Client: What is the target, and how does the starting design sit on it?

Consultant: The target is a DUF302 domain-containing protein from Arcobacteraceae, possibly just one domain of it, and the binder is an antibody Fv. Every structure and outcome here is a computational prediction, with no assay behind it.

Client: These are the sequences.

Target: MKYQLTTNKSFDETYEALQESIVKNKFGLQHTHNVHEKLKAKDVELGRRCLILDICQPYIAKEILDIDPSVSSVLPCSISLYEDEGKTNICVVKPSFLFPQLNEKLKPLMQRVEKTIFKIIDEAAA

Starting design: VH: EVQLVESGGVLVKPGGSLKLSCAASGFTLSSYRMSWVRQTPEKRLEWVATIGRFKNKAYYTDDVKGRFTVSRDNARNNLFLQMSHLRSEDTGIYYCSREDEELNLDFWGRGTTLTVSS VL: DIQMTQSPTSLSVSVGETVTITCRISENFGNQLAWYQQKEGKSPQLLVYAASNLADGVPSRFSGSGSGTQYSLKINSLQSEDFGNYYCQHYNFAGSTFGGGTKVEIK

In silico complex, binder last:
Amino acid sequence: MKYQLTTNKSFDETYEALQESIVKNKFGLQHTHNVHEKLKAKDVELGRRCLILDICQPYIAKEILDIDPSVSSVLPCSISLYEDEGKTNICVVKPSFLFPQLNEKLKPLMQRVEKTIFKIIDEAAA
Amino acid sequence: EVQLVESGGVLVKPGGSLKLSCAASGFTLSSYRMSWVRQTPEKRLEWVATIGRFKNKAYYTDDVKGRFTVSRDNARNNLFLQMSHLRSEDTGIYYCSREDEELNLDFWGRGTTLTVSS
Amino acid sequence: DIQMTQSPTSLSVSVGETVTITCRISENFGNQLAWYQQKEGKSPQLLVYAASNLADGVPSRFSGSGSGTQYSLKINSLQSEDFGNYYCQHYNFAGSTFGGGTKVEIK
């Protein structure tokens, strides 16, 4: 269901490595959500750093939405970066698990796409 | 009050070497990605180099790879651009600039002028 | 390998006119496009980031738009302090590319 790695790199170094790997693999970083800071601004302490990176490849996104526009409800793909018990973790829900739940026609495309997303995560964690 | 002050630009003969400096104040240099951008006599802007926060990871435009090295001294809050094998097309105003969290060049120095001429 | 084409190269305009500057990019996988203003004798200053967000202190007569490979900066009712050079920039974590610039001068 999910693809997850723990890295020996610091949180900040891992975030920079993710940004570098996204560019290297021809994906775009659309937005980074700083969950910890957004909650803190509303006086809610999360107790850990947590970022959500929304990534997209526009041609893949078009291919998905041409098959089924309702899949926009789960786009773009999100990579989670978070601290847990003093370690930095990277996680994504496997596209080949998630997207076929909405439309089974997407399975072959997502099996190809997730290989690149796993490569992005593997490179950031190395 | 963030300030960036470039220095070291002079007249240099082709093939020569030069080191530019950028003194940073009002912020901790090691906390930011830092860039060098040059402006040609024709008023074009050209990105030259960026240095990351970790392990001196650096990125260069293709034109300067192998000739230029960006570096920093975090203890002194200084950024450097070491240049060698200078060419006439390296002539211009060299700015140092800070990247914000969204990679925007949010603060620029006033520039230092390099002239490469016989 | 980003190729950028910025047009026009120059404009002669009167105060009060509307100006549109365009930037075309060979490829873009994100929305990381910025616009800069440079007044005579000064350093460039950020106007617009992420294609359409105004930087702090930038007047609302400036607006950015576009997506994919084509982007525009619009100046509604140009003021005398708006003369100068304008540059688009594509940026990512590994580097950036600037457009060739547009000189906006008084008629």
């Amino acid at each position: 269901m999910k693809y997850q790695l723990t890295t020996n790199k610091s949180f900040d170094e891992t975030y920079e490595a993710l940004q570098e790997s996204i560019v290297k693999n021809k994906f775009g970083l659309q937005h980074t959500h700083n969950v910890h800071e957004k909650l803190k601004a509303k006086d809610v302490e999360l107790g850990r750093r947590c970022l959500i990176l929304d990534i997209c490849q526009p041609y893949i996104a078009k291919e998905i939405l041409d098959i089924d526009p309702s899949v926009s409800s789960v786009l773009p793909c999100s990579i989670s970066l978070y601290e847990d018990e003093g370690k930095t973790n990277i996680c994504v829900v496997k596209p080949s698990f998630l997207f076929p739940q909405l439309n089974e026609k997407l399975k072959p495309l997502m099996q190809r796409v997730e290989k690149t997303i796993f490569k992005i995560i593997d490179e950031a964690a190395a | 009050e963030v300030q960036l002050v470039e220095s070291g630009g002079v007249l240099v003969k082709p093939g020569g070497s030069l080191k530019l400096s950028c003194a940073a104040s009002g912020f901790t240099l090691s906390s930011y990605r830092m860039s060098w951008v040059r402006q040609t006599p024709e008023k074009r802007l050209e990105w030259v180099a960026t240095i990351g926060r970790f392990k001196n990871k650096a990125y260069y435009t293709d034109d300067v790879k192998g000739r230029f090295t960006v570096s920093r001294d975090n203890a002194r809050n200084n950024l450097f651009l070491q240049m060698s094998h200078l060419r006439s097309e390296d002539t211009g105003i060299y700015y140092c600039s800070r990247e914000d969290e969204e990679l925007n060049l949010d603060f620029w120095g006033r520039g230092t002028t390099l002239t490469v001429s016989s | 390998d980003i190729q950028m084409t910025q047009s026009p190269t120059s404009l002669s305009v009167s105060v009060g006119e509307t100006v549109t500057i365009t930037c075309r990019i060979s490829e873009n996988f994100g929305n990381q496009l910025a616009w800069y203003q440079q007044k005579e004798g000064k350093s460039p200053q950020l106007l617009v980031y992420a294609a359409s967000n105004l930087a702090d202190g930038v007047p609302s007569r400036f607006s950015g738009s576009g997506s994919g490979t084509q982007y525009s900066l619009k100046i509604n009712s140009l003021q005398s302090e708006d003369f100068g050079n304008y540059y688009c920039q594509h940026y990512n974590f590994a580097g950036s590319t600037f457009g060739g610039g547009t000189k906006v001068e008084i008629k």

Consultant: Numbering runs sequentially along each chain, not by an antibody scheme. H: and L: mark the binder's heavy and light chains, and residues without a prefix are the target's.

CDR-H2 lies along an acidic helix. H:Arg53, H:Lys55 and H:Lys57 form salt bridges with Glu16, Glu13 and Glu20 respectively. H:Phe54 rests against Asp12, Glu13 and Glu16, and H:Tyr59 hydrogen-bonds to Glu20. In CDR-L3, L:Phe93 covers Glu16, Gln19 and Glu20, and L:Asn92 meets Val23. In CDR-L1, L:Phe29 sits against Lys26, Pro58 and Tyr59. This design is the first parent, the best so far against which each step is judged.

Client: What does H:E101N do in the first step?

Consultant: It comes out level in the prediction, so the parent stays. Neither glutamate nor asparagine at this CDR-H3 position keeps a steady hold on the target, which may be why removing the charge matters little.

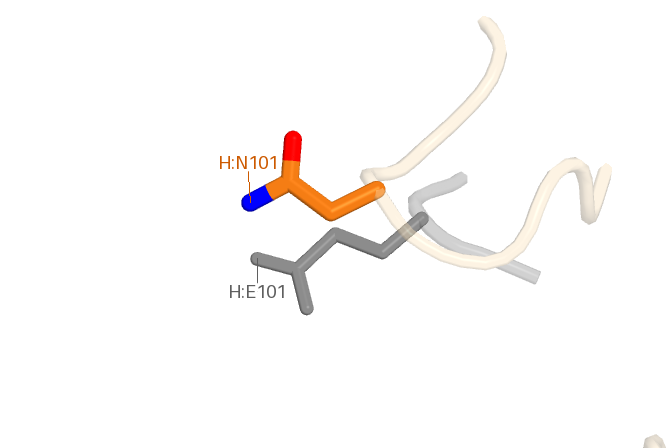
H:E101N, with the old side chain gray and the new one orange; target residues, blue in the close-ups, are too distant to appear here. Here and below, any dashes link polar atoms that lie close in one sampled model; the discussion ignores those that don't recur across predictions.

Client: And H:F54K, H:K57R and L:F29M together?

Consultant: That comes out far behind in the prediction and is dropped. The variant has no reliable placement, so its contacts are unknown. Arginine keeps the charge that pairs with Glu20, but two flat rings give way to flexible chains. Lost packing at both ends of the interface is a plausible cause, though the three substitutions cannot be separated.

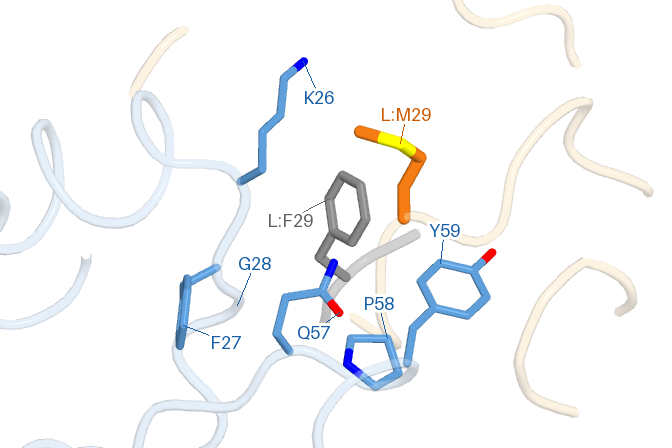
L:F29M laid onto the parent's pose, near target Lys26, Pro58 and Tyr59.

Client: How about H:R53H, L:E27D and L:F29L?

Consultant: The prediction puts it far behind, and the parent stands. No dependable pose emerges. Histidine is shorter than arginine and mostly neutral, so it probably cannot keep the Glu16 salt bridge, and leucine offers Pro58 and Tyr59 no aromatic face. L:Glu27 only grazes Lys26 in the parent.

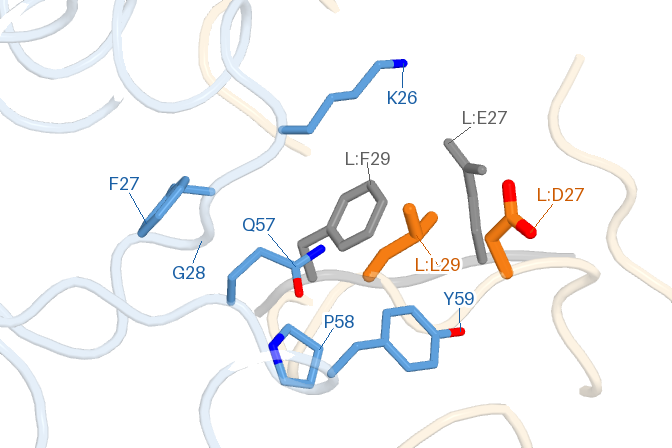
L:F29L and L:E27D laid onto the parent's pose, beside target Lys26, Pro58 and Tyr59.

Client: What happens with H:K55Y, L:G30R and L:F93Y?

Consultant: It falls far behind in the prediction, with an uncertain pose, and is discarded. Tyrosine removes the charge facing Glu13, arginine adds bulk where glycine brushes Gly28, and the L:Phe93 ring gains a hydroxyl close to the helix. Any of these could contribute.

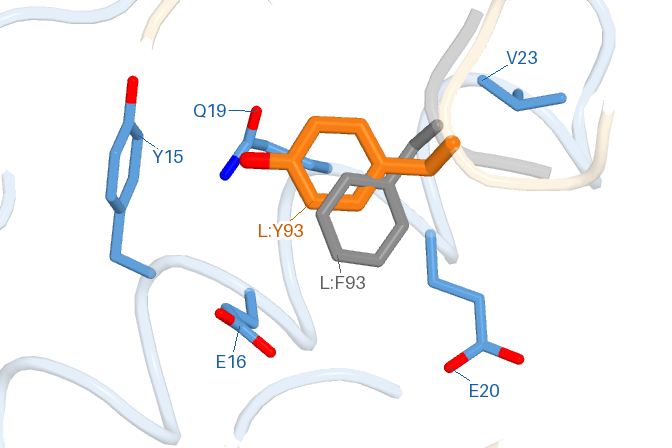
L:F93Y laid onto the parent's pose, near target Glu16, Gln19, Glu20 and Val23.

Client: And L:A94L alone?

Consultant: It comes out ahead in the prediction and becomes the parent. Alanine at this CDR-L3 position hardly reaches Val23, whereas leucine lies against both Val23 and Lys24. The likely gain is buried nonpolar surface, since the valine and the hydrocarbon stem of the lysine both suit a leucine.

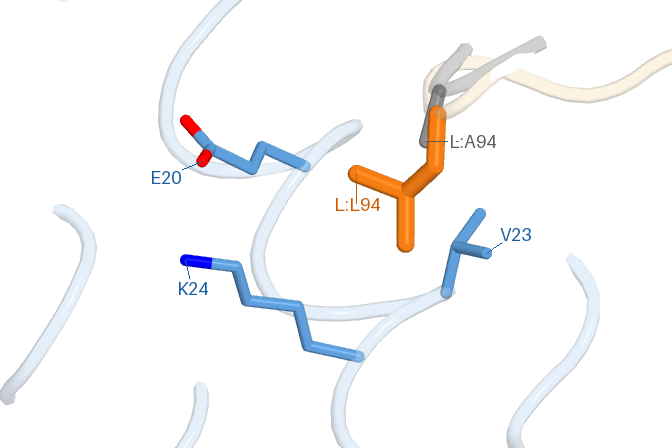
L:A94L beside target Glu20, Val23 and Lys24.

Client: What about H:Y59K?

Consultant: This one lands behind in the prediction and is not kept. Tyrosine both hydrogen-bonds to Glu20 and leans on it, while lysine scarcely meets it. H:Arg53 also loses Glu16. New salt bridges, from H:Arg33 to Glu16 and Glu20 and from L:Glu27 to Lys26, evidently do not compensate. A well-placed ring and hydroxyl seem worth more here than an opposite charge.

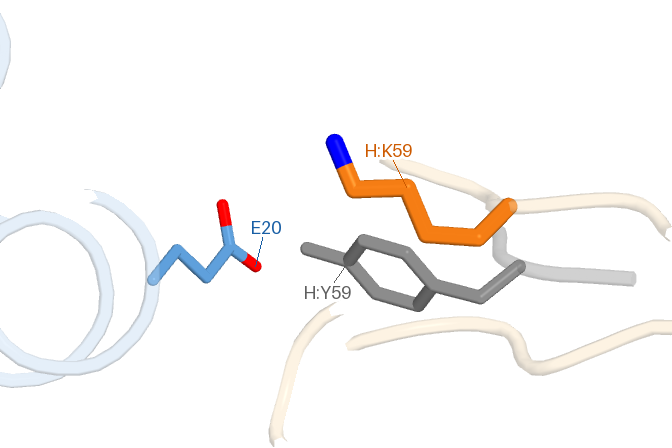
H:Y59K beside target Glu20.

Client: How do H:F54Y, L:F29S and L:F93L fare?

Consultant: They finish far behind in the prediction, leaving the parent unchanged. The variant cannot be placed with confidence. All three phenylalanines change at once: one gains a hydroxyl beside Asp12 and Glu13, one shrinks to a polar stub beside Pro58, and one loses its ring over Gln19. Reduced packing may explain it, but no single culprit can be named.

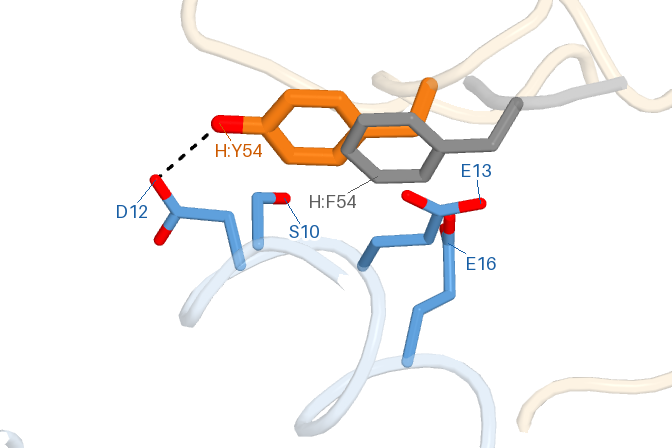
H:F54Y near target Ser10, Asp12, Glu13 and Glu16.

Client: And H:R53W by itself?

Consultant: It comes out far behind in the prediction and is set aside. In the parent, this arginine bridges both Asp12 and Glu16; with tryptophan, no trustworthy pose remains. Because this is the only substitution, it points directly at the position. I infer that these carboxylates favor a long, positive side chain over a neutral ring, which also fits the histidine variant.

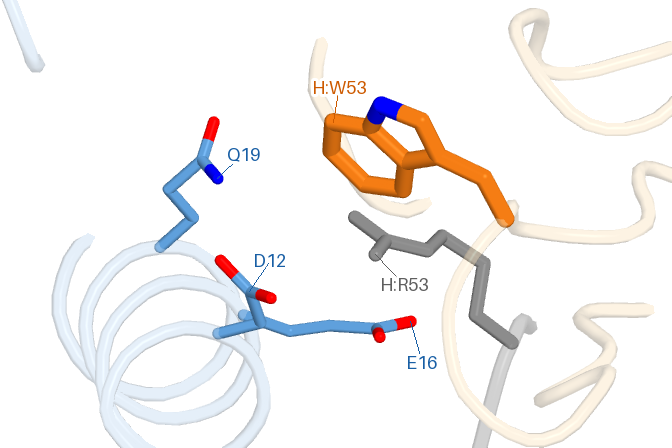
H:R53W near target Asp12, Glu16 and Gln19.

Client: What of H:F54T, H:Y59L and L:F29H?

Consultant: The prediction leaves that far behind, without a settled pose, so the parent holds. Threonine offers the helix much less surface, leucine cannot hydrogen-bond to Glu20, and histidine puts a smaller, more polar ring by Pro58 and Tyr59. Their individual costs are unknown.

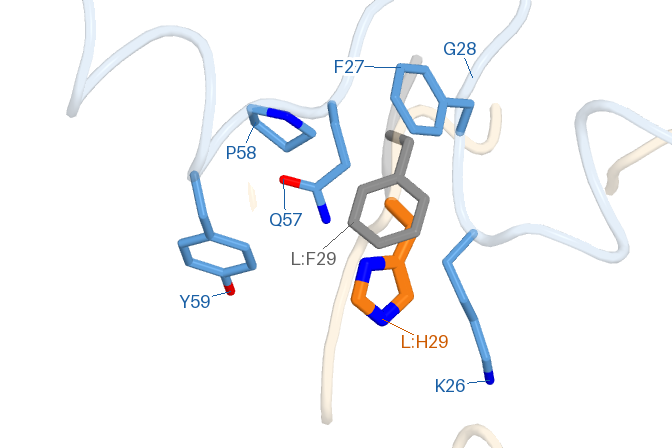
L:F29H near target Lys26, Pro58 and Tyr59.

Client: Suppose the step is L:F29V, L:F93L and L:L94M?

Consultant: It ends up far behind in the prediction and goes no further. No convincing pose is found. All three side chains stay hydrophobic, which suggests that the light chain's contacts with the helix and the Pro58 patch depend on shape and size too.

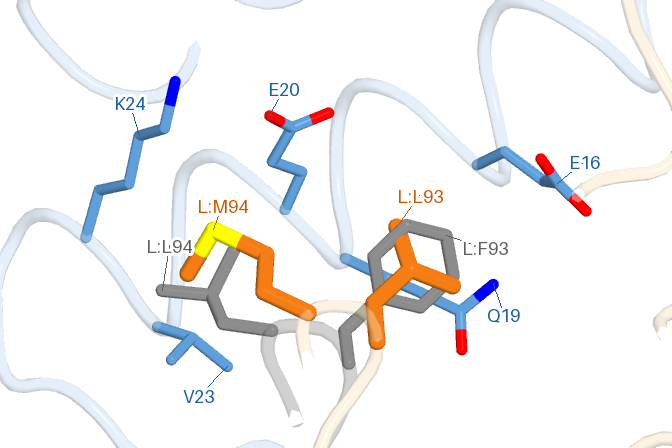
L:F93L and L:L94M along target Glu16, Gln19, Glu20, Val23 and Lys24.

Client: And L:N92D?

Consultant: It is about even with the parent in the prediction and is not adopted. Aspartate rests on Val23 just as asparagine does. They are nearly the same shape, and the contact appears indifferent to the added charge.

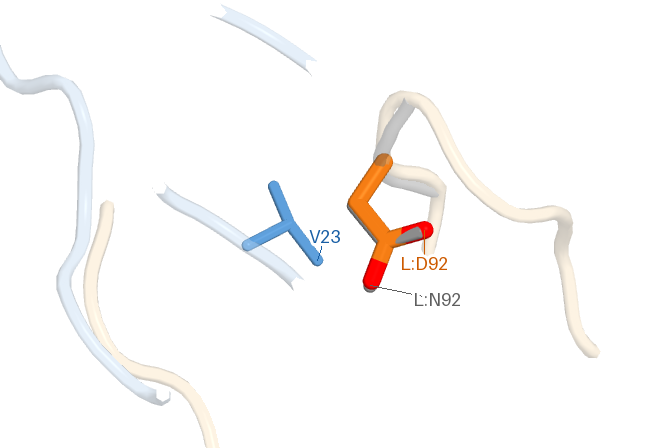
L:N92D beside target Val23.

Client: What comes of H:G52A, H:E99I and H:E101N?

Consultant: The set comes out ahead in the prediction, and all three enter the parent. H:Ala52 lightly touches Glu16 and Glu20, where glycine has no steady contact. The two CDR-H3 positions have none before or after.

Their surroundings shift, though. H:Arg53 and H:Phe54 gain backbone hydrogen bonds with Glu16, and H:Arg33 gains a hydrogen bond to Gln19. H:Arg53 gives up its salt bridge and packing with Glu16, and L:Phe93 leaves that residue too. Alanine may steady CDR-H2, and shedding two glutamates may ease repulsion from the acidic helix. H:E101N alone makes no real difference, but the credit cannot be divided further.

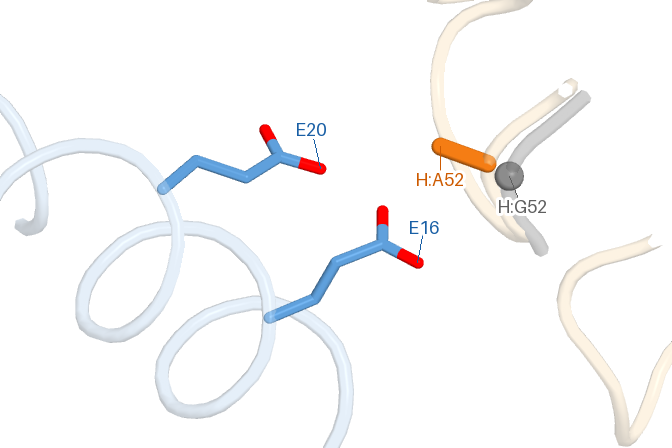
H:G52A beside target Glu16 and Glu20.

Client: How about H:L105F, L:Q32Y and L:G95S?

Consultant: The prediction places this ahead, and it takes over as parent. L:Gln32 only skims Leu29, in a target strand, while L:Tyr32 hydrogen-bonds to that residue's backbone, probably helped by its longer reach. L:Phe29 gains packing on Tyr59, and L:Phe93 loses it on Glu20. The other two positions have no lasting target contact in either form. The new hydrogen bond is the most visible explanation, although no variant isolates it.

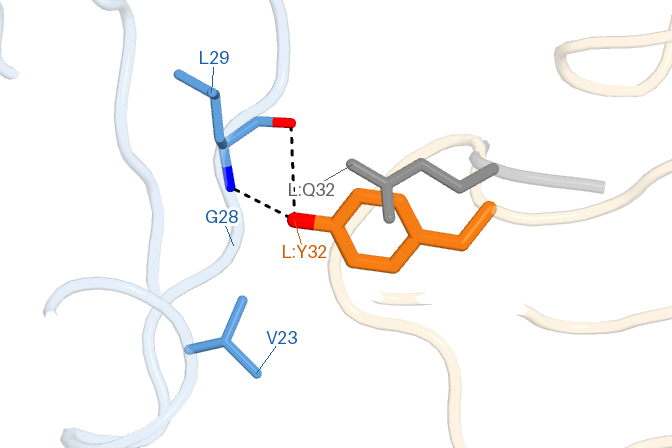
L:Q32Y near target Val23, Gly28 and Leu29.

Client: And H:R33K, H:Y59L and L:G30L?

Consultant: That comes out far behind in the prediction and is not carried forward. In CDR-H1, lysine keeps the Glu20 salt bridge and rests on Glu16, but lacks arginine's hydrogen bond to Gln19. H:Leu59 loses Glu20 entirely. Both backbone hydrogen bonds with Glu16 disappear, and H:Arg53 swaps its Asp12 salt bridge for one with Glu16.

There are gains: L:Leu30 lies against Gly28, Leu29 and Gln30, where glycine just brushes Leu29, and L:Phe93 returns to Glu20. The lost polar network probably outweighs them, in keeping with the H:Y59K result.

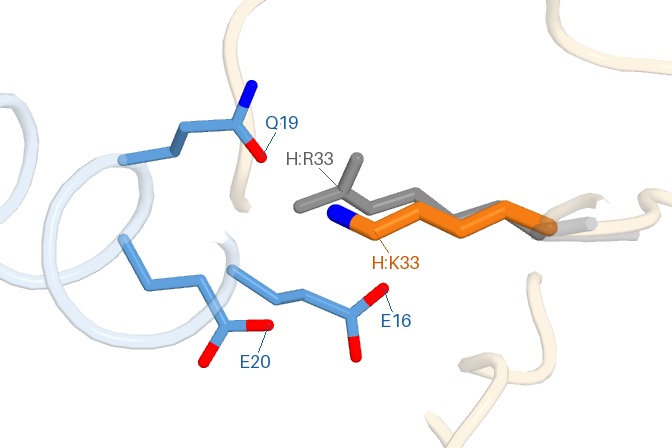
H:R33K near target Glu16, Gln19 and Glu20.

Client: What about H:F54V, L:F29K and L:Y32S?

Consultant: It trails far behind in the prediction, with no credible pose, and the parent remains. Three rings go together. Valine would cover less of the helix, lysine brings a like charge toward Lys26, and serine is probably too short to reach the Leu29 backbone.

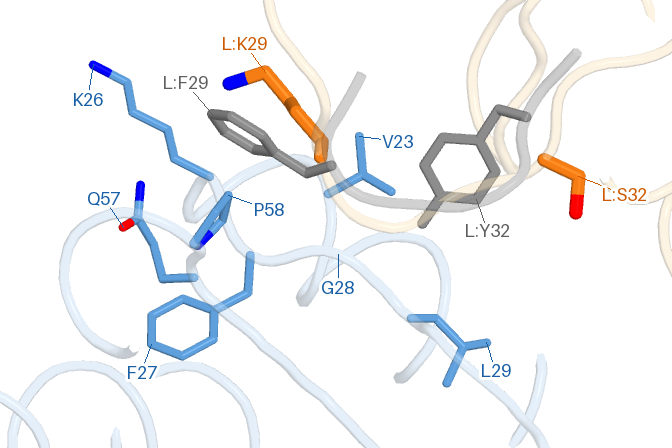
L:F29K and L:Y32S near target Lys26, Phe27, Leu29 and Pro58.

Client: And L:L94Y?

Consultant: It comes out far behind in the prediction, so leucine stays. Tyrosine meets the same Glu20, Val23 and Lys24, and local contacts alone do not explain the drop. Elsewhere, H:Arg33 loses its Gln19 hydrogen bond, H:Lys57 its Glu16 salt bridge and H:Tyr59 its packing on Glu20, while H:Asn101 gains contact with Tyr15 and H:Arg53 packs against Asp12. The larger ring may nudge the whole Fv out of its preferred seat.

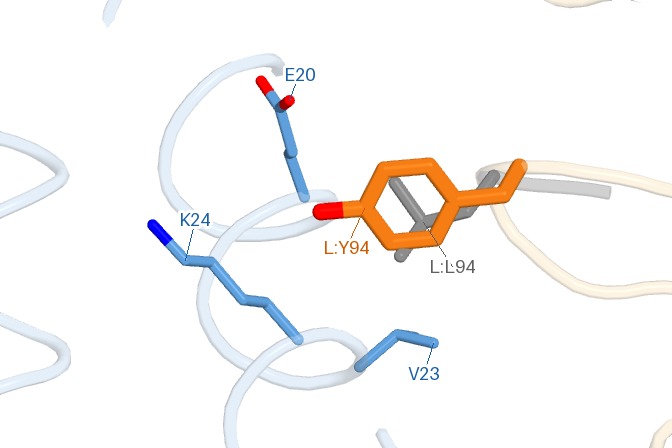
L:L94Y beside target Glu20, Val23 and Lys24.

Client: Which design is best overall?

Consultant: The one carrying H:G52A, H:E99I, H:E101N, H:L105F, L:Q32Y, L:A94L and L:G95S. It comes out far ahead of the start in the prediction, with a confidently modelled interface.

Final design: VH: EVQLVESGGVLVKPGGSLKLSCAASGFTLSSYRMSWVRQTPEKRLEWVATIARFKNKAYYTDDVKGRFTVSRDNARNNLFLQMSHLRSEDTGIYYCSRIDNELNFDFWGRGTTLTVSS VL: DIQMTQSPTSLSVSVGETVTITCRISENFGNYLAWYQQKEGKSPQLLVYAASNLADGVPSRFSGSGSGTQYSLKINSLQSEDFGNYYCQHYNFLSSTFGGGTKVEIK

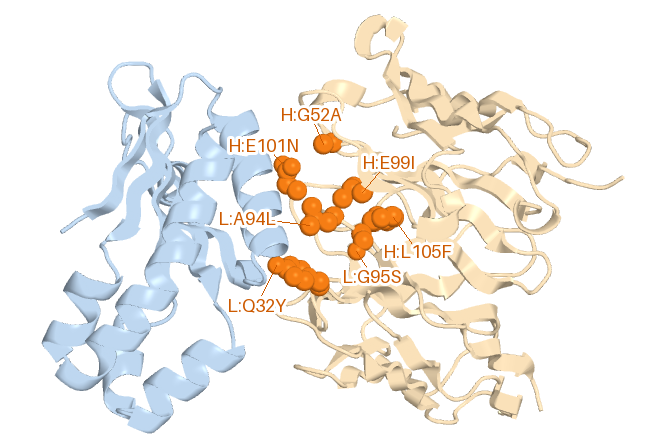
The final complex, with the target pale blue, the binder pale orange and side chains that differ from the start as orange spheres.

Client: So what does this target want from a binder?

Consultant: The predictions favor positive charges and hydrogen-bond donors along the acidic helix: H:Arg53 at Asp12, H:Lys55 at Glu13, H:Lys57 at Glu16 and Glu20, H:Arg33 at Gln19 and Glu20, and H:Tyr59 at Glu20. Around Val23 and Lys24 they favor a medium-sized hydrophobe, L:Leu94, over alanine or tyrosine.

They also favor keeping the rings: H:Phe54 on the helix, L:Phe93 against Gln19, Val23 and Leu29, L:Phe29 against Lys26, Phe27, Pro58 and Tyr59, and L:Tyr32 reaching the Leu29 backbone. That evidence is less direct, since none of these four changes alone.

They argue against a neutral ring in place of H:Arg53, lysine in place of H:Tyr59, a bulky aromatic in place of L:Leu94, and removing several interface rings at once.